# A minibinder against glutamyl-tRNA amidotransferase

Our target was glutamyl-tRNA amidotransferase from Chloroflexota, possibly a single domain of it.

Target sequence: MTLQERLINDMKDAMRQKEAERLSVIRMIRAKIHNEEISRGSELDEDAITEVITRMARQHRESIEQFRNGNRPDLVEKEEAELATVMNYMPEQMSSEDISSLVAQVITEVAATGPSDKGKVMGKLMPQVRGKADGNQVNTIVTTMLNAL

Starting binder: GEVIEITLRYPKENRTIDQLLDLAKKEAEAIMERMGLTPVGRWKALSNSRKYRDENGKLHWLYLFVEREPGAKYDEVLVYLAPKPEDDPDDDQ

Predicted complex (target, then binder):
Amino acid sequence: MTLQERLINDMKDAMRQKEAERLSVIRMIRAKIHNEEISRGSELDEDAITEVITRMARQHRESIEQFRNGNRPDLVEKEEAELATVMNYMPEQMSSEDISSLVAQVITEVAATGPSDKGKVMGKLMPQVRGKADGNQVNTIVTTMLNAL
Amino acid sequence: GEVIEITLRYPKENRTIDQLLDLAKKEAEAIMERMGLTPVGRWKALSNSRKYRDENGKLHWLYLFVEREPGAKYDEVLVYLAPKPEDDPDDDQ
């Protein structure tokens, strides 16, 4: 089942189940795909749709950070629910815990002692997480863990 | 391996991560061209990475990472150019 077919089927399911918030997010995904198709002048292939969804996920994570910094947990909760729906249409992703565990393992393997070793850590780490995790999320975790040494 | 690090700096203008990545991709592509590296394939959106081939035919991964420090004068995009390992899982798919 293609990602486009899955989005259409899930939209119909959300309508039948009267899941208004899930439906709204699926409609936002489809609208962003459509807008990108207009911009490019052609239908998006599955990789290009994944790119659109990846950017959406990143925008939701940024909004969550902004609302947390603004002490708005009500808006954080809403954005987290929307992000969870968006993530259903992403390739399977490593959790933050999985990323942190792998980073710790790599830090040990390369004998990293602090932030000056970031290049060694990233060189060993990135081939293992490419395609499975957002690169900026990985970078943030690595930086945080190296600073805590 | 040997990793080359370059820092790109952009004045703060309330840009999103993806807006910074789009700017940095153009600048990094120009830098790679000046270094004599040739792109292989297109940018990978999740990892913000691209393969490059050097003059000896050896493959490298270029990675971009956005770093936005609150209160700083600039937003930064780190450019990492790392040799592609021979056992890179990405080749199996």

Every structure and effect on binding here came from computational prediction, not from a laboratory experiment.

## The binder's third strand and its surroundings

The first mutant put serine in place of the binder's Phe65, lysine in place of Arg68 and leucine in place of Tyr80, and it was predicted to bind more loosely than the starting design, our incumbent. Both rings had rested against the target's Met122, while Arg68 had paired with the target's Glu62. The mutant could not be placed reliably. Lost aromatic packing was a plausible cause, though the swaps were not separated.

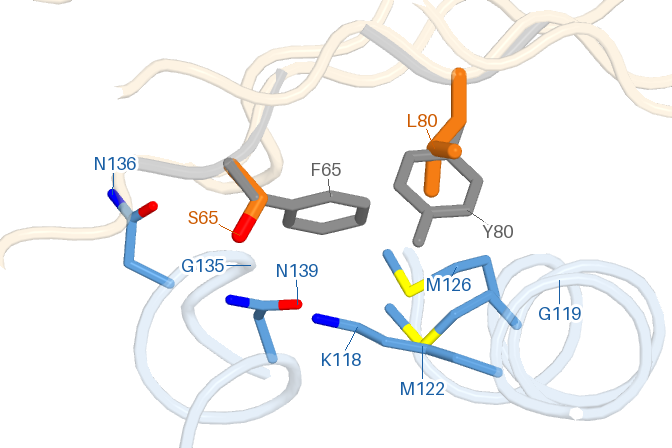
Serine and leucine in place of Phe65 and Tyr80, overlaid on the earlier pose near target Met122 and Met126, with old side chains gray, new ones orange and target residues blue. These views use one predicted model apiece and draw its polar contacts as dashes; the text goes by what most predictions agree on, which may be fewer bonds.

Glutamine in place of Ile17, asparagine in place of Ser47 and serine in place of Pro85 likely disfavored complex formation, according to the prediction. The original residues had touched the target's Glu62, Arg130 and Pro127, respectively. With no trustworthy new structure, no single swap could be blamed.

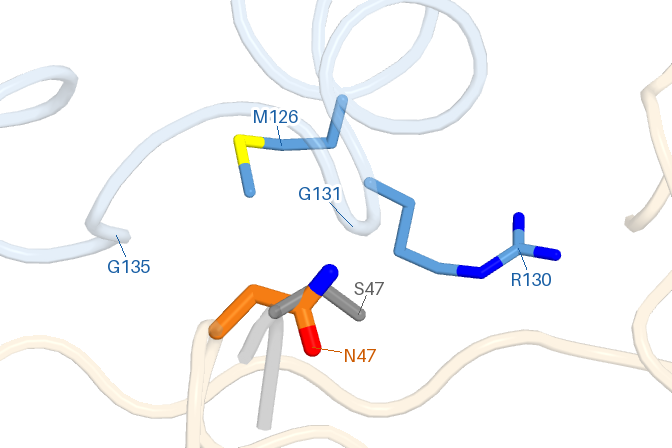
Asparagine in place of Ser47, near target Met126 and Arg130.

Next came tyrosine in place of Asn48: probably looser than the incumbent, as modelled. This second-strand asparagine had only grazed the target's Arg58 and Asn136. A bulky ring may not have fitted, but the mutant's position was too uncertain to tell.

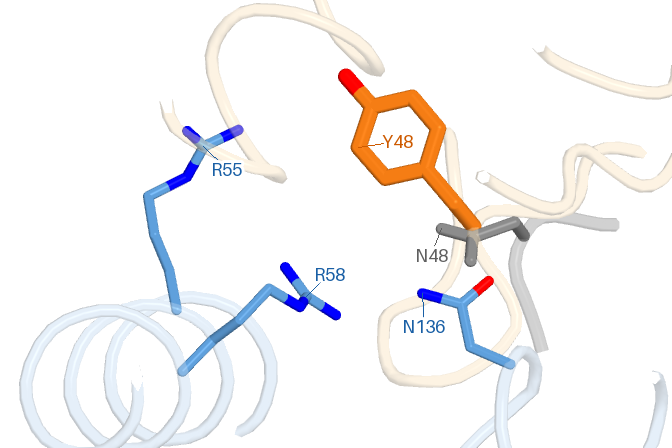
Tyrosine in place of Asn48, near target Arg55, Arg58 and Asn136.

With lysine in place of Ile17 and aspartate in place of Glu67, predicted binding was far looser. Ile17 had leaned on the target's Glu62, and Glu67 had made a salt bridge to the target's Lys118 and a hydrogen bond to its Asn139. Aspartate keeps the charge but is one carbon shorter, so it may have fallen short. No dependable complex emerged, and the lysine could equally have been responsible.

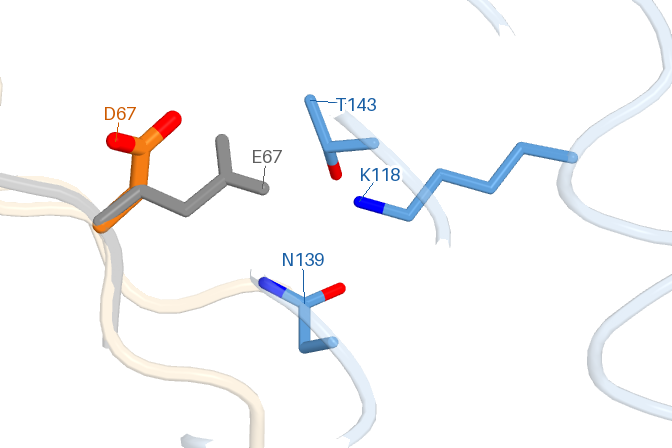
Aspartate in place of Glu67, overlaid on the earlier pose near target Lys118 and Asn139.

Glycine in place of Asp18, glutamine in place of Ser47 and serine in place of Phe65 were expected to disfavor the complex strongly. Asp18 had bridged the target's Arg55 and Arg58, Ser47 had touched its Arg130, and Phe65 had covered its Met122 and Met126. The new arrangement was unresolved, but removing a charge and a ring together plausibly weakened separate patches.

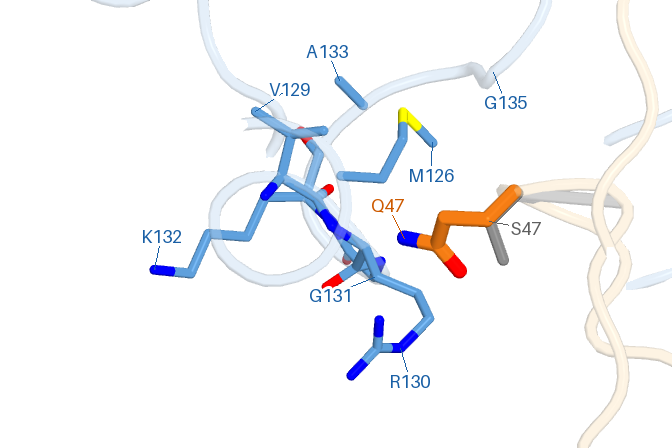
Glutamine in place of Ser47, overlaid on the earlier pose near target Met126 and Arg130.

## Around the target's Met122, Met126 and Arg130

Then came valine in place of Phe65, alone: probably looser, by the prediction. From the third strand, phenylalanine had reached the target's Met122, Met126, Gly135 and Asn139. The mutant found no convincing placement. Since valine is also nonpolar, this suggested that the site needed a ring's size or shape as well.

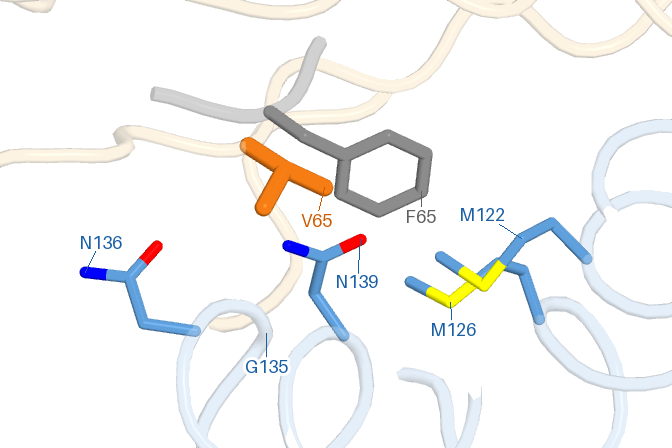
Valine in place of Phe65, near target Met122, Met126, Gly135 and Asn139.

The mutant with glutamate in place of Tyr63 was computed to be a far looser binder. This third-strand tyrosine had lain against the target's Met126 and hydrogen-bonded to its Arg130. An acid might have paired with that arginine, but no reliable structure supported the idea. Trading a ring for a charge beside methionine was the likely cost.

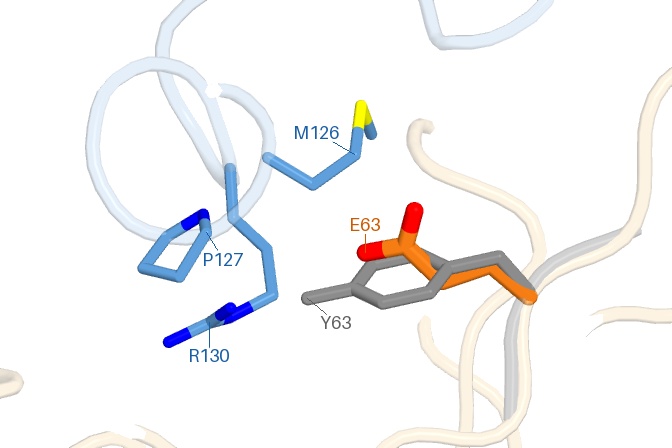
Glutamate in place of Tyr63, overlaid on the earlier pose near target Met126, Pro127 and Arg130.

Tyrosine in place of Asn48, now with aspartate in place of Ala72, likely worked against the modelled complex. Ala72 sat in a loop without lasting target contact, and the binding geometry was again uncertain. The aspartate did not rescue the tyrosine swap.

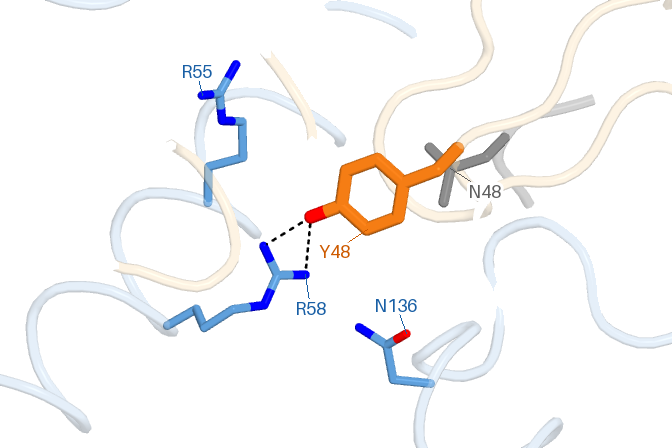
Tyrosine in place of Asn48, with target Arg55, Arg58 and Asn136.

For valine in place of Phe65 plus glutamate in place of Asp88, the prediction was much looser binding. Asp88 had formed a salt bridge from its loop to the target's Arg130. The result was worse than with valine alone, hinting that the longer acid added a penalty, though the new contacts could not be established.

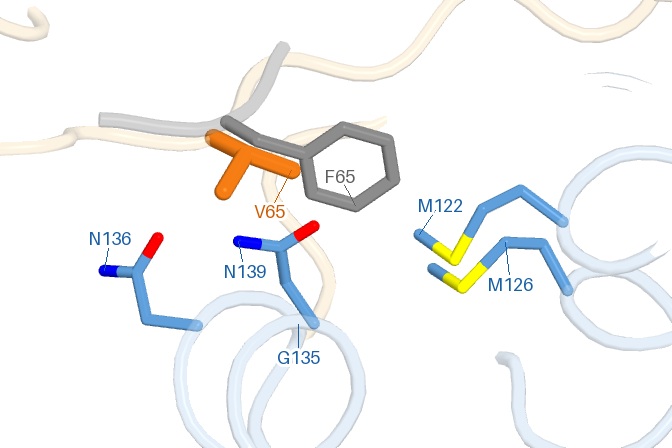
Valine in place of Phe65, with target Met122, Met126 and Asn139.

Histidine in place of Tyr80 gave a binder predicted to be looser than the incumbent. Tyr80, on the fourth strand, had pressed against the target's Met122. A smaller, more polar ring may have covered that methionine poorly, although the mutant's placement remained unclear.

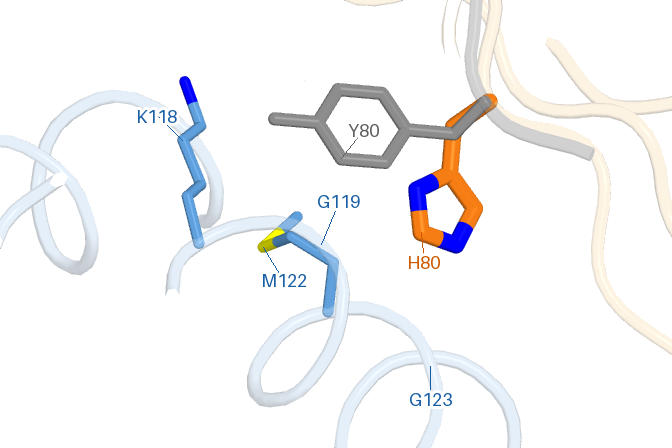
Histidine in place of Tyr80, near target Lys118, Gly119 and Met122.

Tyrosine in place of Lys44 and threonine in place of Ser47 likely favored complex formation in the prediction. Both were loop positions. Lys44 had lacked a steady partner, whereas Tyr44 lay against the target's Arg130. Thr47 kept serine's contact with that arginine and also reached the target's Met126, perhaps through its extra methyl group. Elsewhere, binder Asp87 gained a salt bridge to target Lys124, and binder Tyr63 lost its hydrogen bond to target Arg130. Either swap could have helped, and both entered the new incumbent.

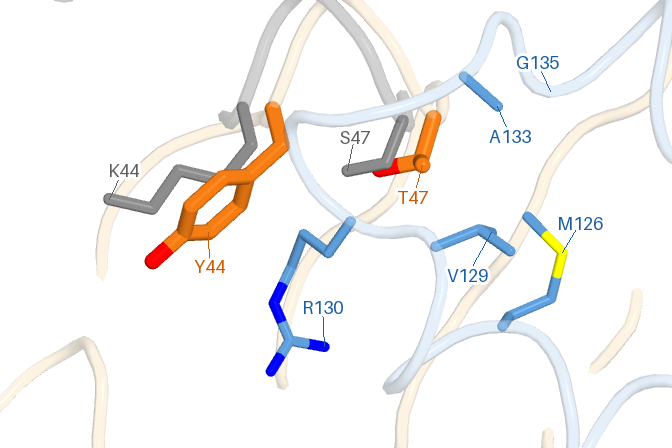
Threonine and tyrosine in place of Ser47 and Lys44, near target Met126 and Arg130.

## The binder's first helix and other contact points

Now to glycine in place of Ala24: probably tighter than the incumbent, as computed. Neither residue at this first-helix position made steady contact with the target, so the contacts did not explain the gain. The glycine was carried forward.

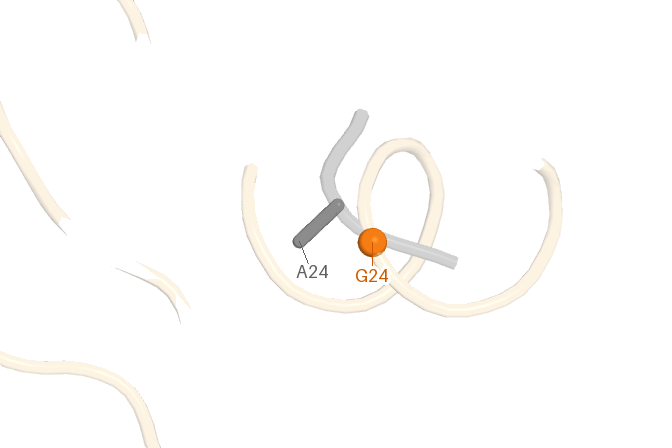
Glycine in place of Ala24, with no target residue close enough to draw.

The next mutant had tyrosine in place of Arg9, valine in place of Lys26 and lysine in place of Arg68, and its predicted binding was tighter. Positions 9 and 26, in the first strand and first helix, had no stable target contact before or after. Lys68 preserved the loop's salt bridge to target Glu62, and binder Thr47 packed more consistently against target Arg130. Shedding two positive charges may have suited an arginine-rich site, but no swap was isolated. All three joined the incumbent.

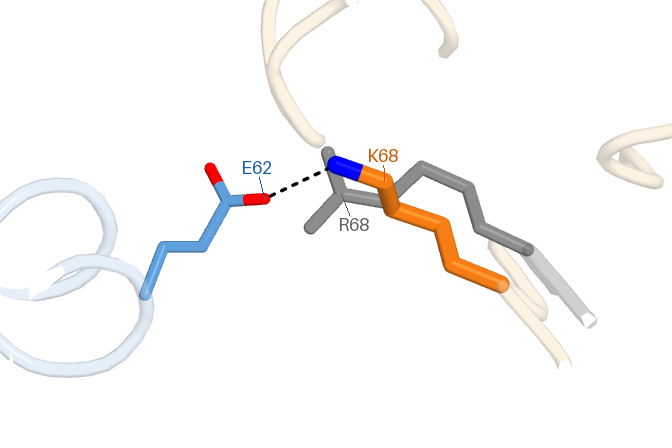
Lysine in place of Arg68, beside target Glu62.

Threonine in place of Ile17 was predicted to disfavor association. The backbone hydrogen bond to target Glu62 survived, while packing against that residue gave way to another hydrogen bond. Binder Asp18 also stopped packing against target Arg58. Nonpolar contact here seemed worth more than the added bond, even with binder Asp87 picking up its bridge to target Lys124.

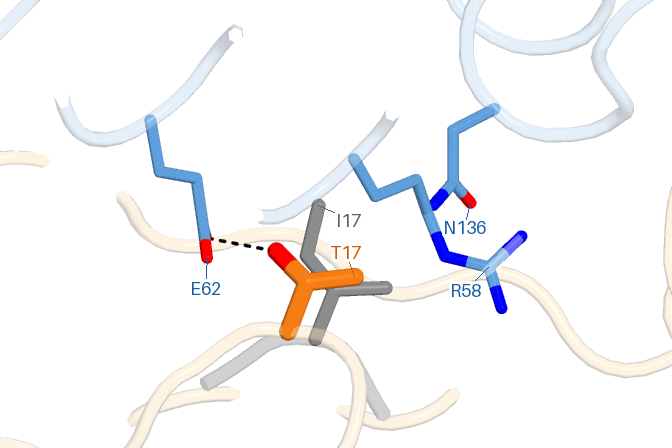
Threonine in place of Ile17, near target Arg58 and Glu62.

Then came leucine in place of Ile17, arginine in place of Lys68 and phenylalanine in place of Tyr80: probably far looser, as modelled. Each kept its predecessor's contacts, and leucine even added one with target Arg58. However, binder Asp18 lost its salt bridge to target Arg55. That may have contributed, though the contacts hardly explained so large a drop.

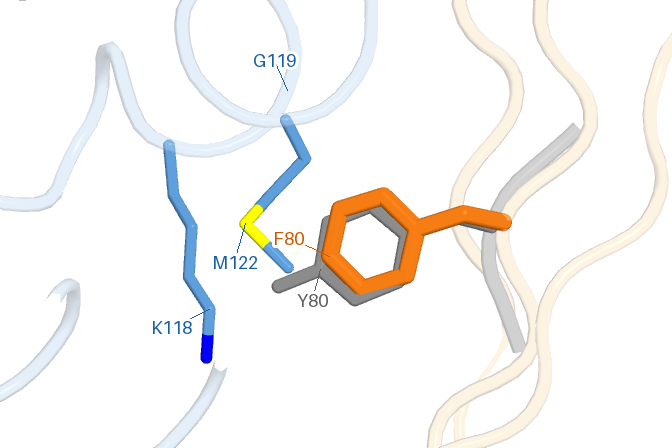
Phenylalanine in place of Tyr80, near target Lys118, Gly119 and Met122.

With histidine in place of Asp22, the binder was expected to hold more loosely than the incumbent. Aspartate had paired with target Arg55, whereas histidine, mostly neutral, found no steady partner. One helical turn away, Asp18 lost both its bridge to target Arg55 and its packing against target Arg58. The two acids appeared to work together.

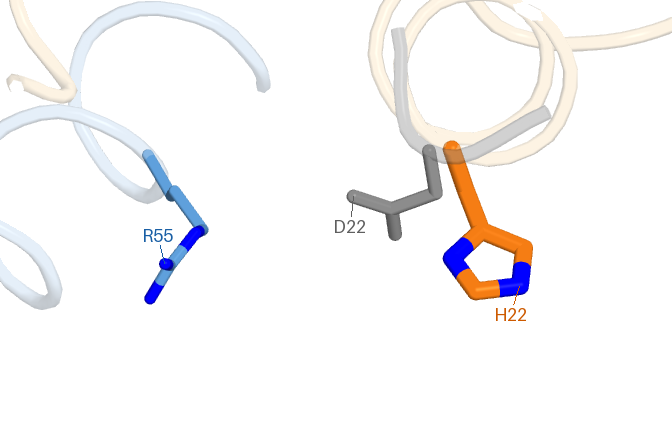
Histidine in place of Asp22, beside target Arg55.

Glutamine in place of Ile17, asparagine in place of Asp18 and phenylalanine in place of Tyr80 were predicted to disfavor the complex strongly. No credible arrangement emerged. Asparagine lacks the charge that had paired with the target's Arg55 and Arg58, making it a reasonable suspect. But the mutant also gave up the isoleucine against target Glu62 and the hydroxyl of the ring beside target Met122.

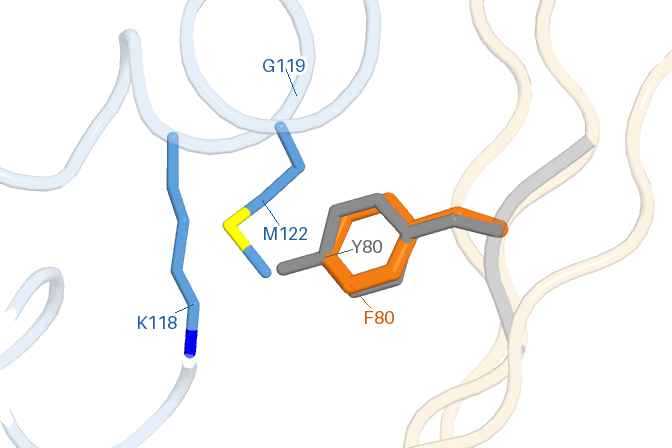
Phenylalanine in place of Tyr80, overlaid on the earlier pose near target Lys118, Gly119 and Met122.

## The interface as a whole

The best design carried Tyr9, Gly24, Val26, Tyr44, Thr47 and Lys68. It was predicted to bind far better than the start, with a confidently modelled interface.

Final binder: GEVIEITLYYPKENRTIDQLLDLGKVEAEAIMERMGLTPVGRWYALTNSRKYRDENGKLHWLYLFVEKEPGAKYDEVLVYLAPKPEDDPDDDQ

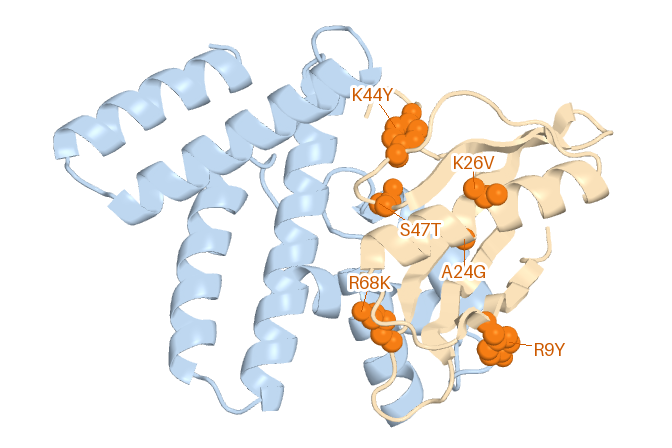
The whole final complex, with the target pale blue, the binder pale orange and side chains that differ from the start as orange spheres.

So what did this target want? The predictions favored aromatic rings at binder positions 63, 65 and 80, over the target's Met122 and Met126. They favored keeping acids at 18 and 22 against the target's Arg55 and Arg58, and isoleucine at 17 against its Glu62, which either lysine or arginine at 68 could bridge. The best design also retained Glu67 opposite target Lys118 and Asp88 opposite target Arg130, though neither was tested alone.

Tyr44 and Thr47 were favored as a pair near the target's Arg130, with only the threonine keeping steady contact in the final complex. Gly24 helped without any steady contact at all.

The predictions argued against shrinking the aromatic rings or replacing them with a charge, removing the first helix's two acids, making position 17 polar, or putting a bulky tyrosine at 48.